The target is an oxo-4-hydroxy-4-carboxy-5-ureidoimidazoline decarboxylase domain-containing protein from leotiomyceta.

Target sequence: MSLPTPLPPAPTLPTLPQSTQTTLLTTLFEPSPPLHATLLPLLQTPHQTYASLLSSIRTHLLSLRSTAPETLLAILASHPRLGAKKVESAQSRAEQANLQAEDDGNEGRGEELAALNEEYEARFPGLRFVVFVNGRGRGEIVEVLRGRIERGDWEAERVGGVEAMCEIAADRAAKLGGV

Starting minibinder: SEEELAEKFIDEFAEVANEGGDLVEKMKEAADEGVSVARITLLFYSDYFNSEQFKELQAYAAKKEAENQ

Predicted starting complex, target first:
Amino acid sequence: MSLPTPLPPAPTLPTLPQSTQTTLLTTLFEPSPPLHATLLPLLQTPHQTYASLLSSIRTHLLSLRSTAPETLLAILASHPRLGAKKVESAQSRAEQANLQAEDDGNEGRGEELAALNEEYEARFPGLRFVVFVNGRGRGEIVEVLRGRIERGDWEAERVGGVEAMCEIAADRAAKLGGV
Amino acid sequence: SEEELAEKFIDEFAEVANEGGDLVEKMKEAADEGVSVARITLLFYSDYFNSEQFKELQAYAAKKEAENQ
């Protein structure tokens, strides 16, 4: 028996209950109320494939740079930090915000990525490092992160975050049998 | 309890990723604990694996499920 059930066919998405549509968005992206709120309307129009749906999502998210930039930043900031557990509750988010105060001395490995994530976020106010790992090792990803910090191009990072979120979603759709 | 196991493995996977350790091996450990745990953990970290690694993990989990039948 295969692990997950295949995703529903993309053309059927408008006929599904809103709770099912929200679960789909959480599966492909992340649990994020601003993300769900802005993307749910796109699920109400027919799409022949997940590729078509994700293209529409990408275009919509990029358009938020003009129409609702604070919403876009909130969406990007809801993406889990590299190396942190993926959680969606408000309690878990508050706990992560206080992570520095509760670090109990197992410093080397977790602190290095945590320190790099903090450096990224200080360098790029309002953004979070988002990358499609795609089987690459930690050292390779750390080099990417440091290089993007050194480049220091905030707008490229905002656009790149949207692109990475959509690449991750496309990869998840393919892995879950979405056509 | 499966949810608690899944959260445990989600946390442990983050630690292995931070250390540069063997992510495929850690995911196989999750599959050894149960298909439901492996499914939850793999969905949370699917983007850490390329297509070849993902197919290997799917085959491993399917084999473990068949052995538990």

Nothing here is measured in a lab: the structures are predicted, and each outcome is judged from a computed score for the interface.

## Trial 1: Ala14 and Asp47

The starting binder is the first reference. Changing its Ala14 to Val in helix 1 and Asp47 to Gln in helix 3 is computed to be unfavorable, so neither replacement is kept. One adds bulk and the other removes a charge, but neither design docks reliably enough for contacts to explain the result.

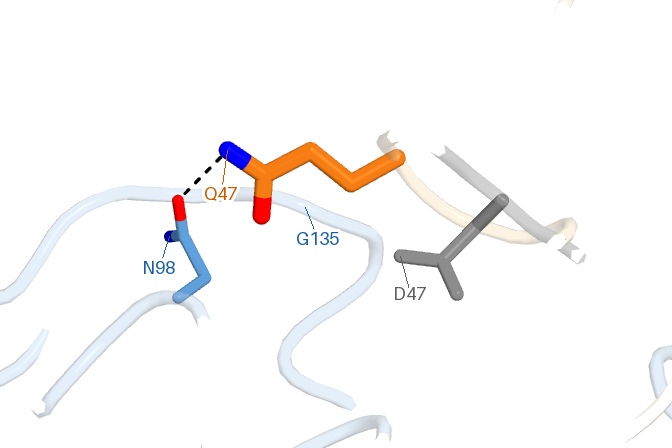
Binder Asp47 to Gln, with the old binder overlaid on the new pose, shows the old side chain in gray, the new in orange, and target Asn98 and Gly135 in blue. These views use one predicted model apiece and draw its polar contacts as dashes; the text goes by what most predictions agree on, which may be fewer bonds.

## Trial 2: Glu65

Glu65 to Tyr, in the binder's helix 4, is inferior by the score and is dropped. An acid gives way to an aromatic ring near the C-terminus. With the binder's placement uncertain in both designs, there is no structural explanation to offer.

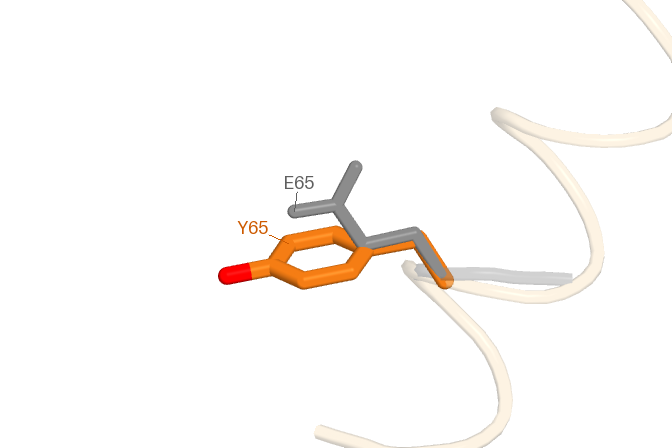
Binder Glu65 to Tyr, with the old binder overlaid on the new pose and no target residue near enough to draw.

## Trial 3: Phe44 and Asn50

The binder replacements Phe44 to Met in helix 3 and Asn50 to Lys in the following loop are together disfavored by the calculation, and the reference stands. They trade a ring for a flexible chain and add a positive charge. Docking remains unresolved, and their effects cannot be separated.

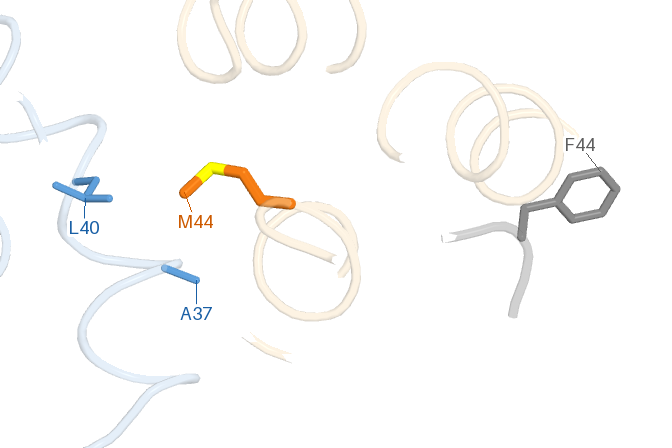
Binder Phe44 to Met near target Ala37 and Leu40, with the old binder superposed on the new pose.

## Trial 4: Ile10

Ile10 to Ala, in the binder's helix 1, is predicted to be helpful, and this variant becomes the reference. The previously uncertain binder now takes a defined position, with Ala10 against target Lys85. A methyl group plausibly lets the helix approach that target loop where a branched isoleucine would hold it off.

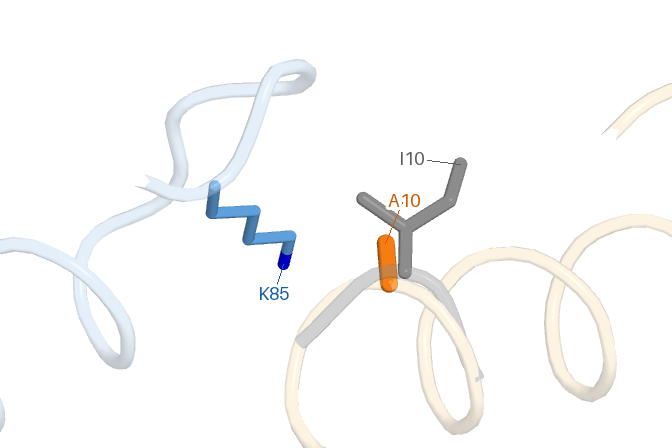
Binder Ile10 to Ala beside target Lys85, with the old binder superposed on the new pose.

## Trial 5: Phe54

Changing Phe54 to Pro in the binder's helix 4 is strongly disfavored by the calculation. In the reference, which is retained, the ring lies against target Lys175, whereas the variant cannot be placed reliably. Proline removes a broad surface suited to lysine's hydrocarbon stem and lacks the amide hydrogen a helix uses, so both packing and shape may suffer.

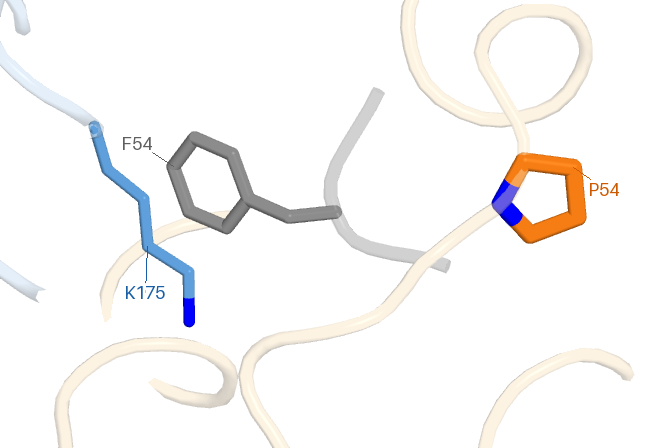
Binder Phe54 to Pro beside target Lys175, with the variant overlaid on the reference pose.

## Trial 6: Asn18

Asn18 to Lys, in the binder's helix 1, is far inferior by the score and is discarded. Asn18 hydrogen-bonds to the backbone of target Gly83 and rests against target Leu113, while its own backbone bonds to target Arg138. The variant has no dependable docking. A long, charged lysine probably cannot reproduce the short amide's hydrogen-bond geometry.

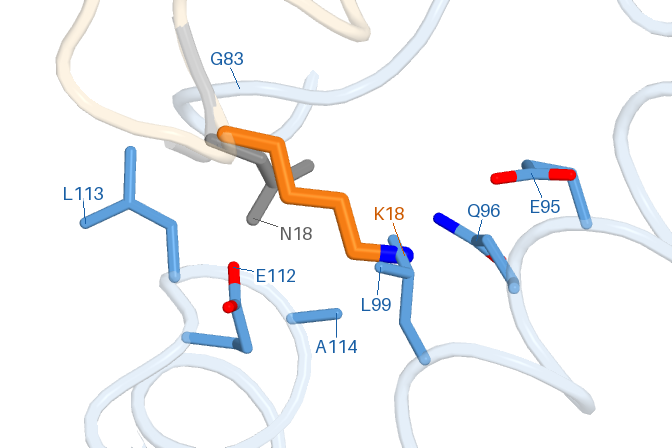
Binder Asn18 to Lys, overlaid on the reference pose, among target residues including Gly83, Glu112 and Leu113.

## Trial 7: Phe49

Phe49 to Tyr, in the binder loop between helices 3 and 4, is predicted to be very harmful, leaving the reference unchanged. Phe49 hydrogen-bonds to target Lys175 through its backbone, which tyrosine could also do, yet the variant's placement becomes uncertain. That contact does not explain why one added hydroxyl costs so much.

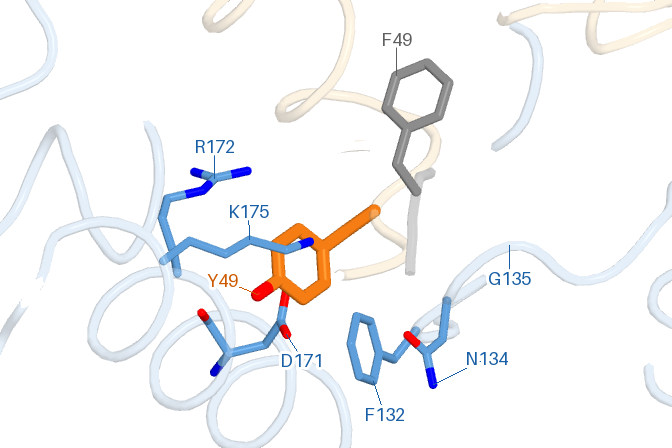
Binder Phe49 to Tyr, overlaid on the reference pose, near target Phe132, Asn134, Gly135, Asp171, Arg172 and Lys175.

## Trial 8: Gln53

The replacement Gln53 to Thr in the binder's helix 4 is computed to be highly unfavorable and is not kept. Gln53 only grazes target Gly135, too little to account for the loss of a settled pose. Threonine's β-branched side chain is less suited to a helix, so the cause could lie within the binder.

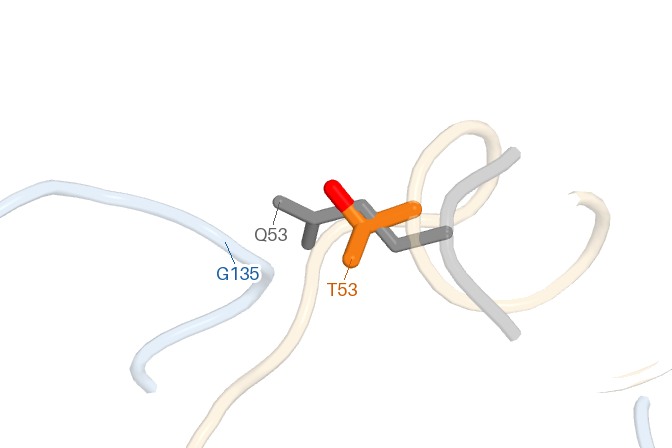
Binder Gln53 to Thr near target Gly135, with the variant set on the reference pose.

## Trial 9: Glu7

With Glu7 to Trp in helix 1, the binder is inferior by the score, and the reference holds. Glu7 hydrogen-bonds to target Ser89, while the variant gives no trustworthy complex. A carboxylate readily accepts a bond from a serine hydroxyl, and a bulky indole is presumably a poor substitute.

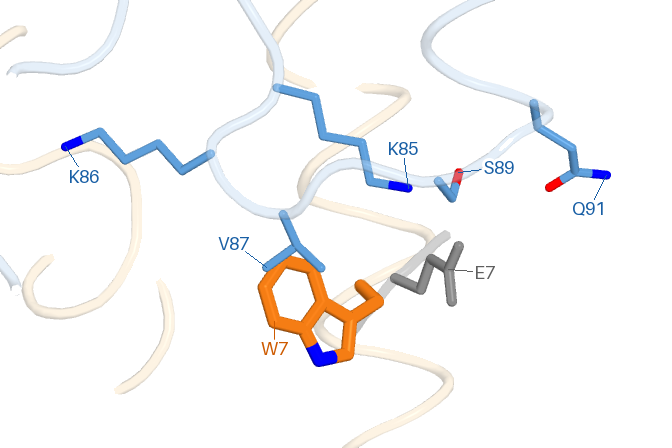
Binder Glu7 to Trp, set on the reference pose, beside target Lys85, Lys86, Val87, Ser89 and Gln91.

## Trial 10: Ser51

Ser51 to Met, at the start of the binder's helix 4, is favored by the calculation and joins Ala10 in the reference. Serine makes no consistent contact, but methionine reaches target Ala174 and Lys175. Its longer, nonpolar chain likely helps by covering the alanine methyl and the lysine stem on that target helix.

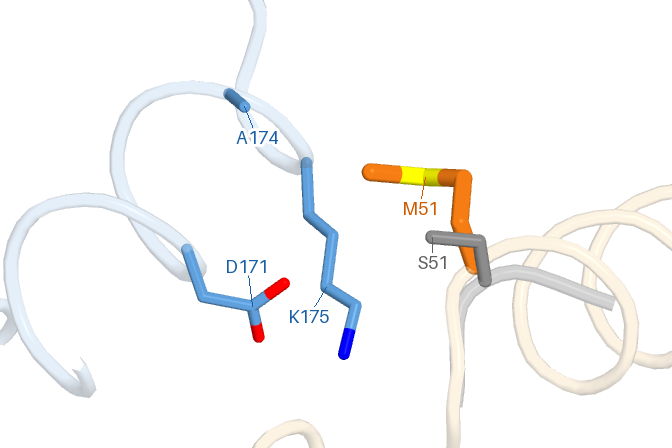
Binder Ser51 to Met with target Asp171, Ala174 and Lys175.

## Trial 11: Asn18 and Phe49

Combining Asn18 to His in helix 1 with Phe49 to Asp in the binder's loop is predicted to be very harmful, and both are dropped. In the reference, Asn18 bonds to target Gly83 and Arg138 and nestles among target Gly83, Arg109, Gly110 and Leu113. The Phe49 backbone bonds to target Lys175. The variant no longer docks convincingly. Histidine may fit the amide's niche badly, or aspartate may unsettle the loop, but the pair cannot tell us which.

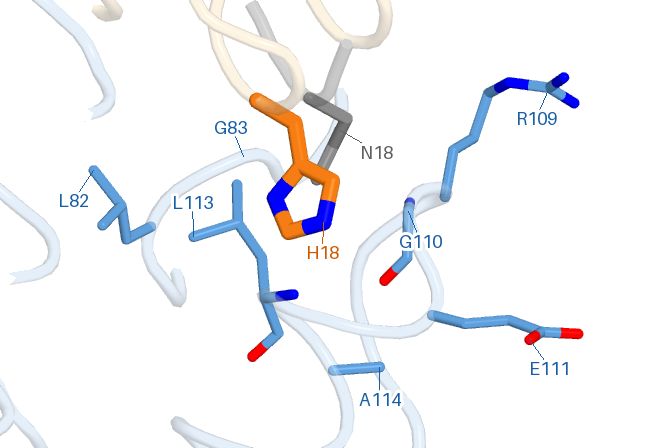
Binder Asn18 to His, set on the reference pose, among target residues including Gly83, Arg109, Gly110 and Leu113.

## Trial 12: Ala14

Ala14 to Trp, in the binder's helix 1, is heavily disfavored by the calculation and is set aside. Alanine sits against target Lys85, and with tryptophan the binding mode becomes uncertain. The indole is probably too large for the space between this helix and the target loop.

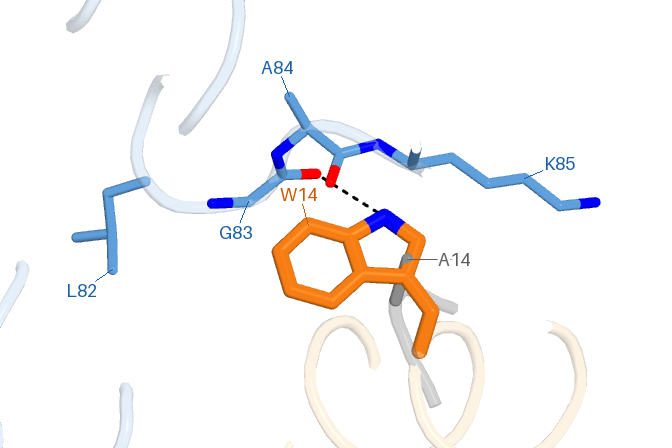
Binder Ala14 to Trp with target Leu82, Gly83, Ala84 and Lys85.

## Trial 13: Asp11 and Glu65

A binder carrying Asp11 to Trp in helix 1 and Glu65 to Phe in helix 4 is far inferior by the score, so the reference stays. Asp11 lies against target Lys85 and forms a salt bridge with it, while Glu65 touches target Met1. The variant has no reliable placement. Losing the charge pair is a reasonable suspect, although neither replacement is tested alone.

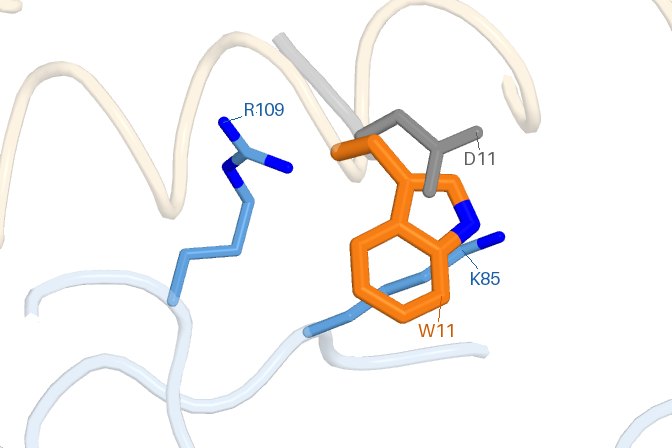
Binder Asp11 to Trp near target Lys85 and Arg109, with the variant overlaid on the reference pose.

## Trial 14: Ala17 and Phe44

Ala17 to Val in the binder's helix 1, together with Phe44 to Glu in helix 3, is computed to be highly favorable, and both enter the reference. Ala17 only brushes target Leu113 and Arg138, whereas valine settles against target Gly83. Phe44 contacts target Glu88 and makes a backbone hydrogen bond to target Lys86; Glu44 instead lies against that lysine.

Elsewhere, the backbone of binder Glu19 gains a bond to target Arg109. Binder Tyr45 loses its hydrogen bond to the target Lys86 backbone, and binder Asp47 loses its salt bridge to the same lysine but escapes the like charge of target Glu30. Closer packing by valine and an acid beside a lysine could both help, though their shares are unknown.

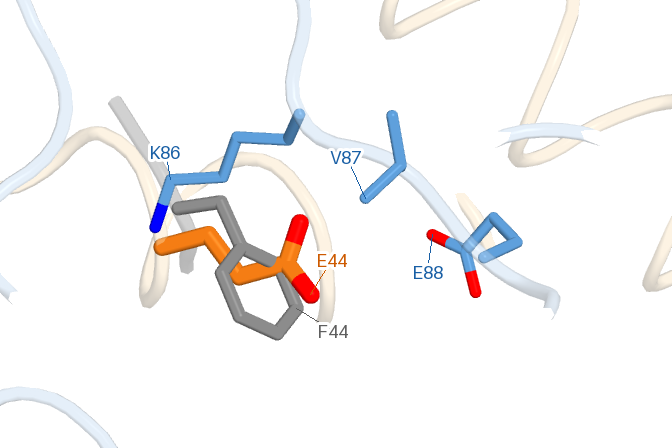
Binder Phe44 to Glu with target Lys86, Val87 and Glu88.

## Trial 15: Ala14 and Gly34

The binder with Ala14 to Val in helix 1 and Gly34 to Asp in a loop is superior by the score and becomes the reference. Valine keeps alanine's contact with target Lys85 and adds target Ala84, suggesting room for a modest increase in size. Position 34 has no persistent target contact before or after.

Binder Tyr45 and Asp47 recover their bonds to target Lys86, and Asp47 is again near target Glu30. Binder Val17 and Asn18 lose their packing against target Gly83, and Asn18 also leaves target Gly110. Valine at 14 cannot take sole credit: it is never tested alone, and it also belongs to the unfavorable pair in trial 1, on a different background.

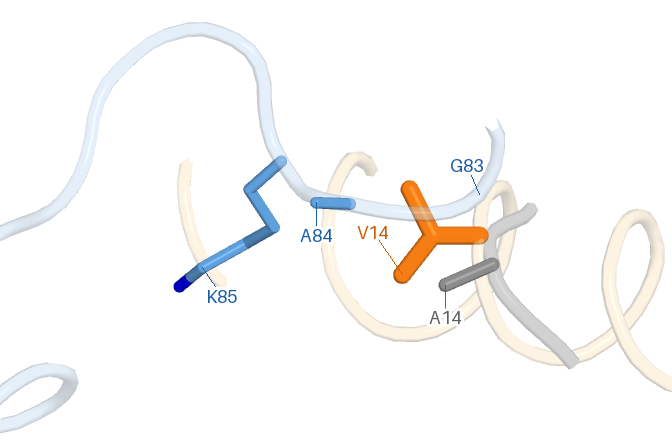
Binder Ala14 to Val with target Gly83, Ala84 and Lys85.

## Trial 16: Ser36

Ser36 to Glu, in the binder's helix 3, is predicted to be harmless but brings no clear gain, so the reference keeps serine. Neither side chain engages the target consistently, which may be why the added length and charge matter so little.

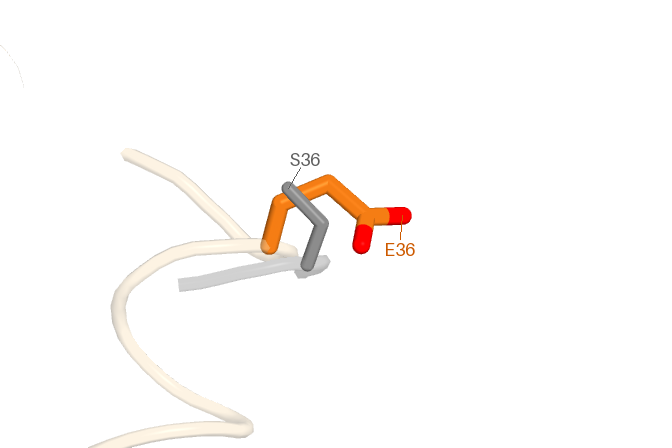
Binder Ser36 to Glu, with no target residue near enough to draw.

## The overall best design

The best of the series is the trial 15 variant, far superior to the start by the score and with a confidently predicted interface. It carries Ile10 to Ala, Ala14 to Val, Ala17 to Val, Gly34 to Asp, Phe44 to Glu and Ser51 to Met.

Final sequence: SEEELAEKFADEFVEVVNEGGDLVEKMKEAADEDVSVARITLLEYSDYFNMEQFKELQAYAAKKEAENQ

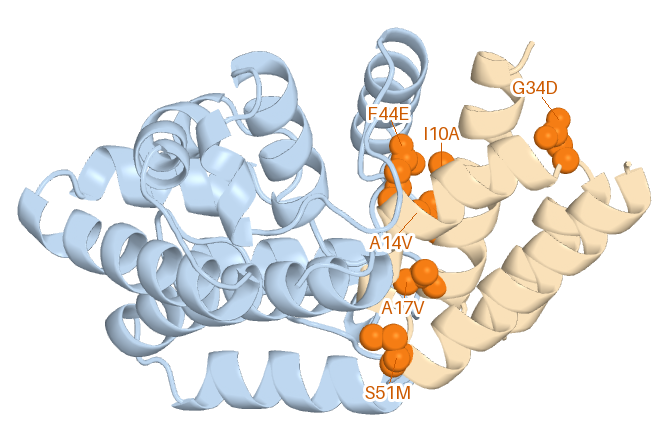
The final complex, with the target in pale blue, the binder in pale orange and side chains that differ from the start as orange spheres.

## What this target wants

Along binder helix 1, the predictions favor compact nonpolar residues and acids around target Lys85. Ala10 and Val14 supply the packing, Glu7 and Asp11 form salt bridges, and Glu7 also hydrogen-bonds to target Ser89 and Ser92. Binder position 18 is best served by asparagine, whose short amide bonds to the target Gly83 backbone.

Binder helix 3 provides a largely polar network in the model, though its contact residues are not tested singly. Asp47 pairs with target Lys86 and Arg172, while Ser46 and the Glu44 backbone bond to that arginine. Tyr45 and Tyr48 combine aromatic packing with bonds to the target backbone, and Leu43 meets target Leu176. Further along, the predictions favor keeping binder Phe49 and placing sizeable hydrophobic side chains, Met51 and Phe54, against target Lys175.

In the binder, they argue against tryptophan at 7 or 14 and possibly 11, isoleucine at 10, lysine at 18, tyrosine at 49, and residues that may disturb helix 4, namely threonine at 53 and proline at 54.